Side-chain chemistry at a nanobody interface with ribonuclease P protein

The chosen site on the protein component of ribonuclease P from Pseudomonadota posed a mixed chemical problem. It combined an exposed strand, hydrophobic side chains and loops rich in polar residues, so a binder had to satisfy hydrogen-bonding groups while covering nonpolar surface. All structures and binding effects described here were computed, and none was tested by experiment.

Target sequence: MSVSHTEGAGNNGELRPAGISIGRLRKRPEFQRVAKGRRYHAPGFTVQCAPRDDNETLARFGLTITRKVGTAVERNRIRRRLRAVLATSSDIPSKPGHDYVLVARREALYLPFPELIRDMQTAISGVGGKSRRKTPDKNPE

Starting nanobody sequence: EVQLVESGGGLVQTGDSLRLSCAASGSNERFNTMAWFRQAPGKQRELVARVDYDGDTKYADFAKVRFTISRDTAKQTVYLQMSSLRPEDTAVYYCAVSKTIIQYWGQGTQVTVSS

Numbering runs sequentially along each chain rather than by an antibody scheme. In the starting model, the binder's I101, Q103 and W105 paired through their backbones with target G23, S21 and G19. Binder T100 and I101 lay against target F61 and L86, while CDR1 and CDR2 met the loops around target T57 and S90 to P96. Each variant was made from, and compared with, the best design so far, called the template.

1. I102T, in CDR3, raised predicted affinity. The isoleucine had only grazed target I20, S21, I22 and L58, whereas the threonine settled against I22. Threonine keeps the beta branching that suits a strand but is smaller and more polar, which may have fitted this lightly contacted position better. Although binder Q103 lost its hydrogen bond to the backbone of target L58, the variant became the template.

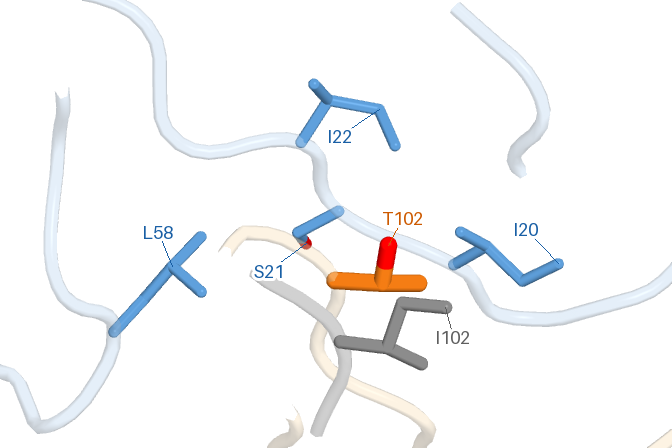
I102T beside target I20, S21, I22 and L58, with the old side chain in gray, the new one in orange and target residues in blue. Throughout, dashed lines are the polar contacts of just the one model drawn; the text counts only contacts that most of the models share.

2. With E29S/T100V, predicted affinity rose. In CDR1, the glutamate had rested on target S90, which the serine hardly reached. In CDR3, valine gave up the threonine's hydrogen bond to the backbone of target S89 but contacted L86 as well as F61 and I92. Exchanging a hydroxyl for a methyl group plausibly suited that hydrophobic patch, though the pose shifted and neither replacement was tested alone. Both were carried forward.

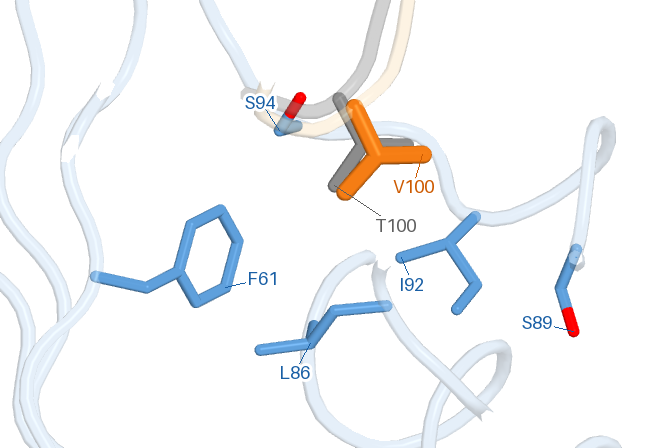
T100V among target F61, L86, S89, I92 and S94.

3. R30L/I101V lowered predicted affinity. The CDR1 arginine had lain along target D91 and hydrogen bonded to its backbone; leucine, which has no side-chain donor, merely brushed S90. Valine at 101 kept the backbone pairing with target G23 and the contacts with F61 and L86, but lost A87. The pose shifted, and new hydrogen bonds from binder S29 to target S90 and from binder N32 to the target S94 backbone apparently did not compensate. The template was unchanged.

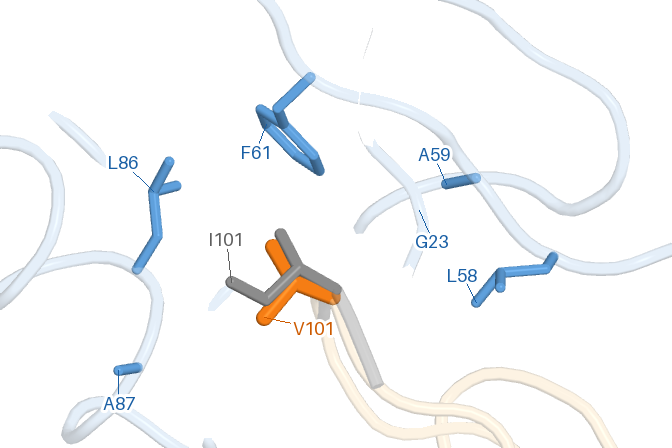
I101V near target G23, F61, L86 and A87.

4. Predicted affinity fell sharply with D52K, and the variant was set aside. The CDR2 aspartate had sat against target P96, but the lysine variant could not be placed reliably on the target. A longer, positively charged side chain may have been unwelcome so near target K95, although no new contacts were available to confirm this.

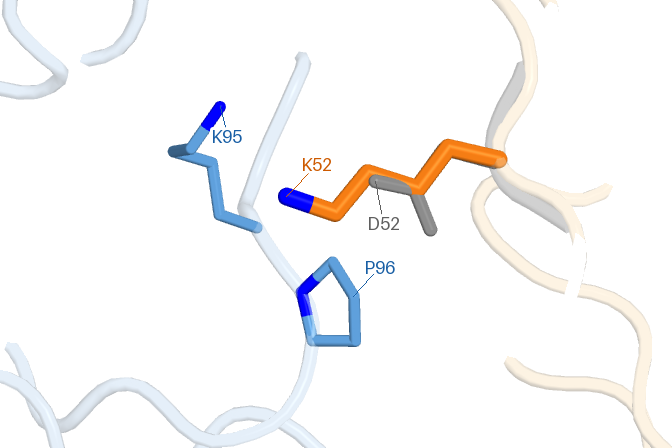
D52K near target K95 and P96, with the variant laid onto the earlier design's pose.

5. R50M/S98L caused a large fall in predicted affinity. R50, in CDR2, had contacted target T57 and P96, while S98, in CDR3, had skimmed T57 and L58. Methionine removed a charge and leucine added bulk beside the same target loop. Either could have disturbed the fit, but the modelled complex was too uncertain to tell, and neither was kept.

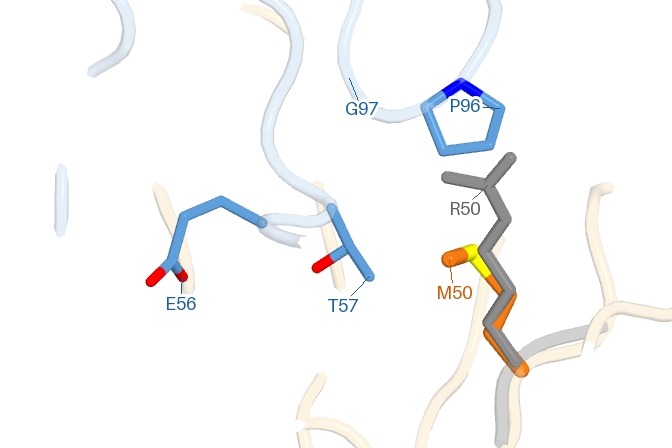
R50M near target E56, T57, P96 and G97, with the variant laid onto the earlier design's pose.

6. For A35I/Y104I, predicted affinity dropped steeply. The CDR1 alanine had made only slight contact with target T57, and the CDR3 tyrosine had covered target I20. No dependable binding arrangement emerged. Isoleucine might have crowded the first position or replaced the broad aromatic face poorly at the second, and the pair was discarded.

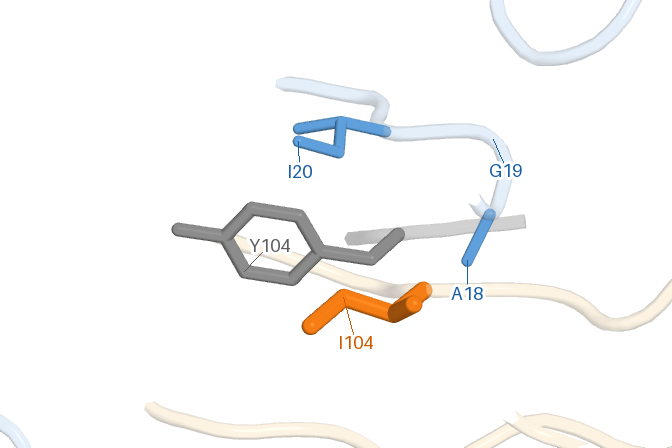
Y104I beside target A18, G19 and I20.

7. N32H/T102W brought predicted affinity down. In CDR1, histidine kept the asparagine's hydrogen bond to the target I92 backbone and leaned on I92 and P93, but lost the bond to S94. Tryptophan at 102 reached beyond target I22 to M1, I20 and A87, also hydrogen bonding to the A87 backbone. The broader contact did not make a better design, perhaps because the lost bond or the burden of fitting larger rings outweighed it. The template stayed.

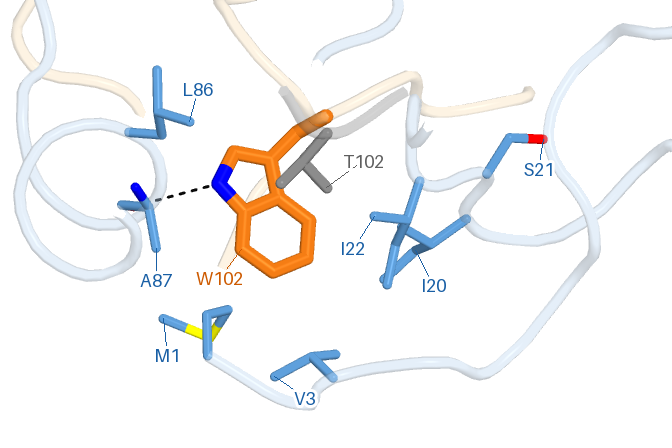
T102W among target M1, I20, I22 and A87.

8. A large fall in predicted affinity followed N32D/D54W. Binder N32 had hydrogen bonded to target S94 and the I92 backbone, whereas D54, in CDR2, had no lasting target contact. Aspartate resembles asparagine in shape but cannot donate a side-chain hydrogen bond to a backbone carbonyl, which offered one explanation. With no trustworthy model of the complex, the bulky tryptophan could not be excused either. Both replacements were dropped.

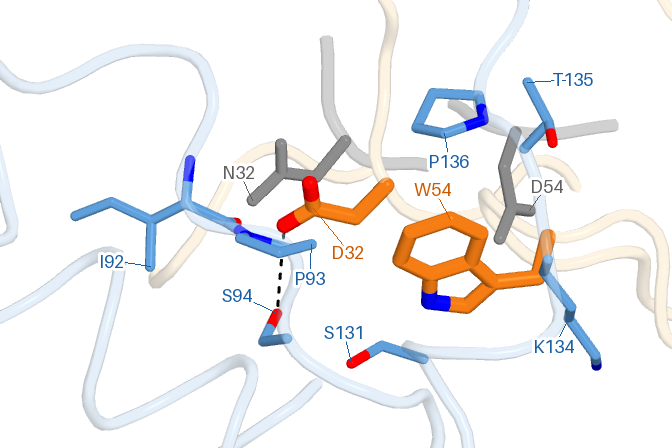
D54W and N32D, with target I92, P93, S94, K134, T135 and P136.

9. R30S reduced predicted affinity and was not retained. Like the earlier leucine, serine lost the arginine's contact and backbone hydrogen bond with target D91, leaving a faint touch on S90. This lone replacement suggested that a small polar group was insufficient, and that arginine's reach mattered in this template.

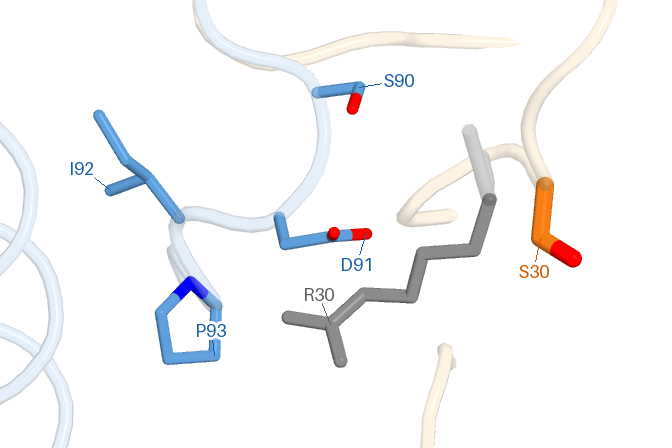
R30S beside target S90, D91, I92 and P93.

10. With S29F, predicted affinity declined. The serine had been at the fringe of target S90, and phenylalanine found no steady partner at all. As the pose shifted, binder F31 moved against target D91, I92 and P93, while binder N32 lost its hydrogen bonds to the I92 backbone and S94. The ring seemed to have cost polar contacts indirectly, by rearranging CDR1. Serine remained in the template.

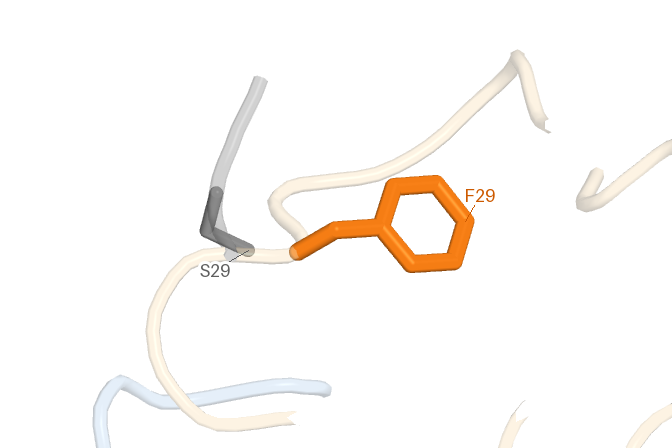
S29F, with the old binder laid onto the new pose and no target residue close enough to be drawn.

11. R50K/V100I sent predicted affinity far down. Binder R50 had lain against target T57 and P96, and V100 against target F61, L86 and I92. Lysine preserved the charge but not the flat guanidinium group, and isoleucine added a carbon. Despite these conservative changes, the model found no convincing placement, so the cause stayed unresolved and neither was adopted.

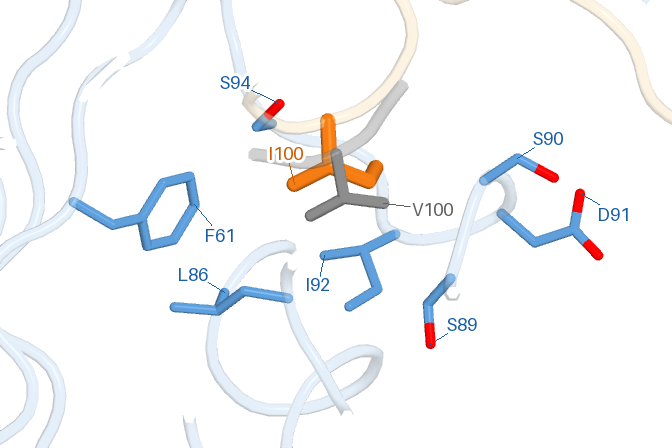
V100I among target F61, L86, S89, I92 and S94.

12. Predicted affinity fell heavily for N32W/T102Q. Tryptophan replaced the small amide that had bonded to target S94 and the I92 backbone, and flexible glutamine replaced the threonine against target I22. The complex was too poorly defined to assign new contacts. The result was consistent with a preference for compact residues at either position, and the template stood.

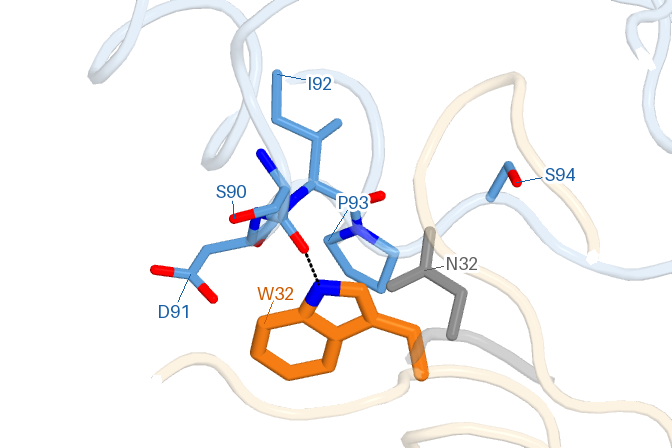
N32W beside target S90, D91, I92, P93 and S94.

13. S98G/I101D increased predicted affinity. Glycine gave up the serine's marginal contacts with target T57 and L58. Aspartate kept the backbone pairing with target G23 and the contact with F61, but no longer reached L86 or A87. In the shifted pose, binder T102 left target I22, while binder Q103 came against target T57 and regained its hydrogen bond to the L58 backbone. A flexible glycine may have let CDR3 reseat itself, but the contacts did not explain why a charge was tolerated beside F61, and neither replacement could be credited alone. The pair entered the template.

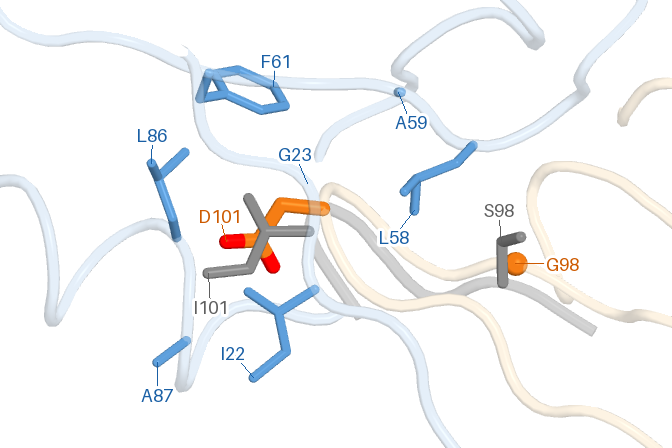
I101D and S98G, with target G23, L58, F61, L86 and A87.

14. V100I/Q103L produced a steep fall in predicted affinity. Isoleucine preserved the valine's contacts with target F61, L86 and I92 and its backbone hydrogen bond to S94. Leucine at 103 still paired with the target S21 backbone and touched L58, but lost the glutamine's hydrogen bonds to T57 and the L58 backbone. The pose shifted, and a salt bridge between binder framework R45 and target E56 disappeared. Removal of the amide was the likelier cause, although V100I had now appeared in two unfavorable pairs. Neither replacement was kept.

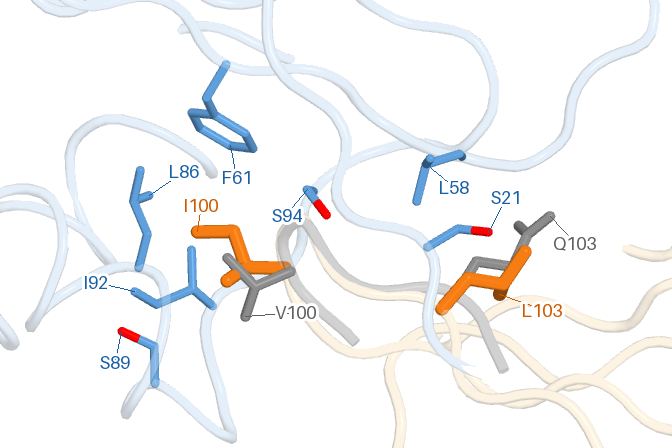
V100I and Q103L, with target S21, L58, F61, L86 and I92.

15. Y53R/Y104R lowered predicted affinity greatly, leaving the template in place. The tyrosines, in CDR2 and CDR3, had rested on target P93 and I20 respectively. Flexible, charged arginines were probably poor substitutes for rings on these nonpolar surfaces, but without a reliable model of the complex their effects could not be separated.

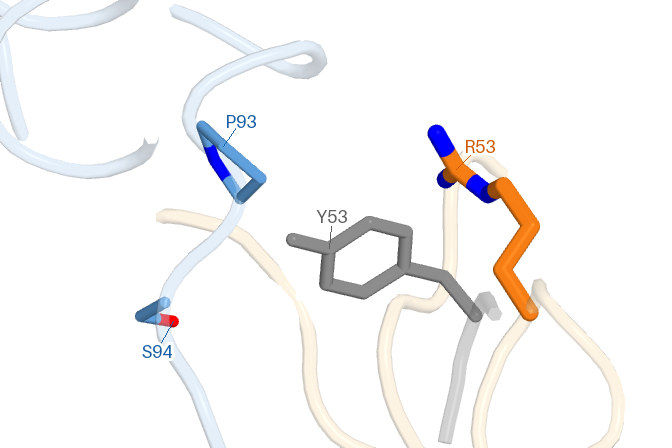
Y53R near target P93 and S94, with the variant laid onto the earlier design's pose.

The best design was variant 13, carrying E29S/S98G/T100V/I101D/I102T. Its predicted affinity was far above that of the starting nanobody, and its interface was modelled with confidence.

Final nanobody sequence: EVQLVESGGGLVQTGDSLRLSCAASGSNSRFNTMAWFRQAPGKQRELVARVDYDGDTKYADFAKVRFTISRDTAKQTVYLQMSSLRPEDTAVYYCAVGKVDTQYWGQGTQVTVSS

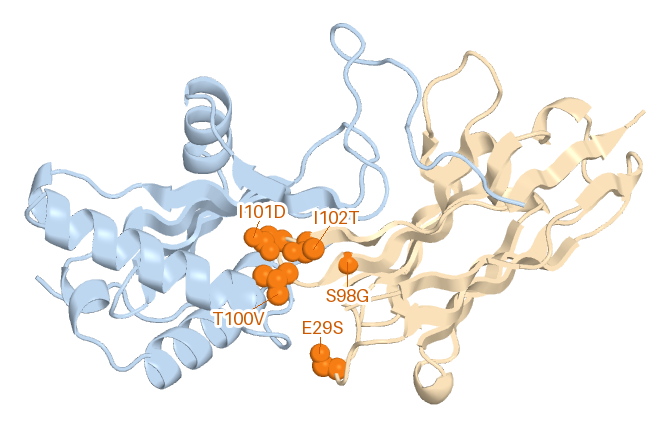
The final complex, with the target in pale blue, the binder in pale orange and side chains that differ from the start as orange spheres.

For this target, the predictions favored a binder that paired the backbones of 101, 103 and 105 with target G23, S21 and G19. Around that strand, they favored a compact hydrophobic valine at 100 against target F61, L86 and I92, and a glutamine at 103 to hydrogen bond with the T57 and L58 loop. Threonine was preferred to isoleucine at 102, and aspartate at 101 did well alongside glycine at 98.

Elsewhere, the best models kept an asparagine at 32 for target I92 and S94, tyrosines at 53 and 104 over target P93 and I20, and binder R50 and D52 against target P96. Arginine at 30 was favored over serine, though its contact with target D91 was not evident in the final model. The predictions argued against a bulky ring at 29, lysine at 52, and pairs of replacements that removed the amides at 32 and 103, the two tyrosines or R50. Because many replacements came in pairs, these preferences were firmer for combinations than for individual residues.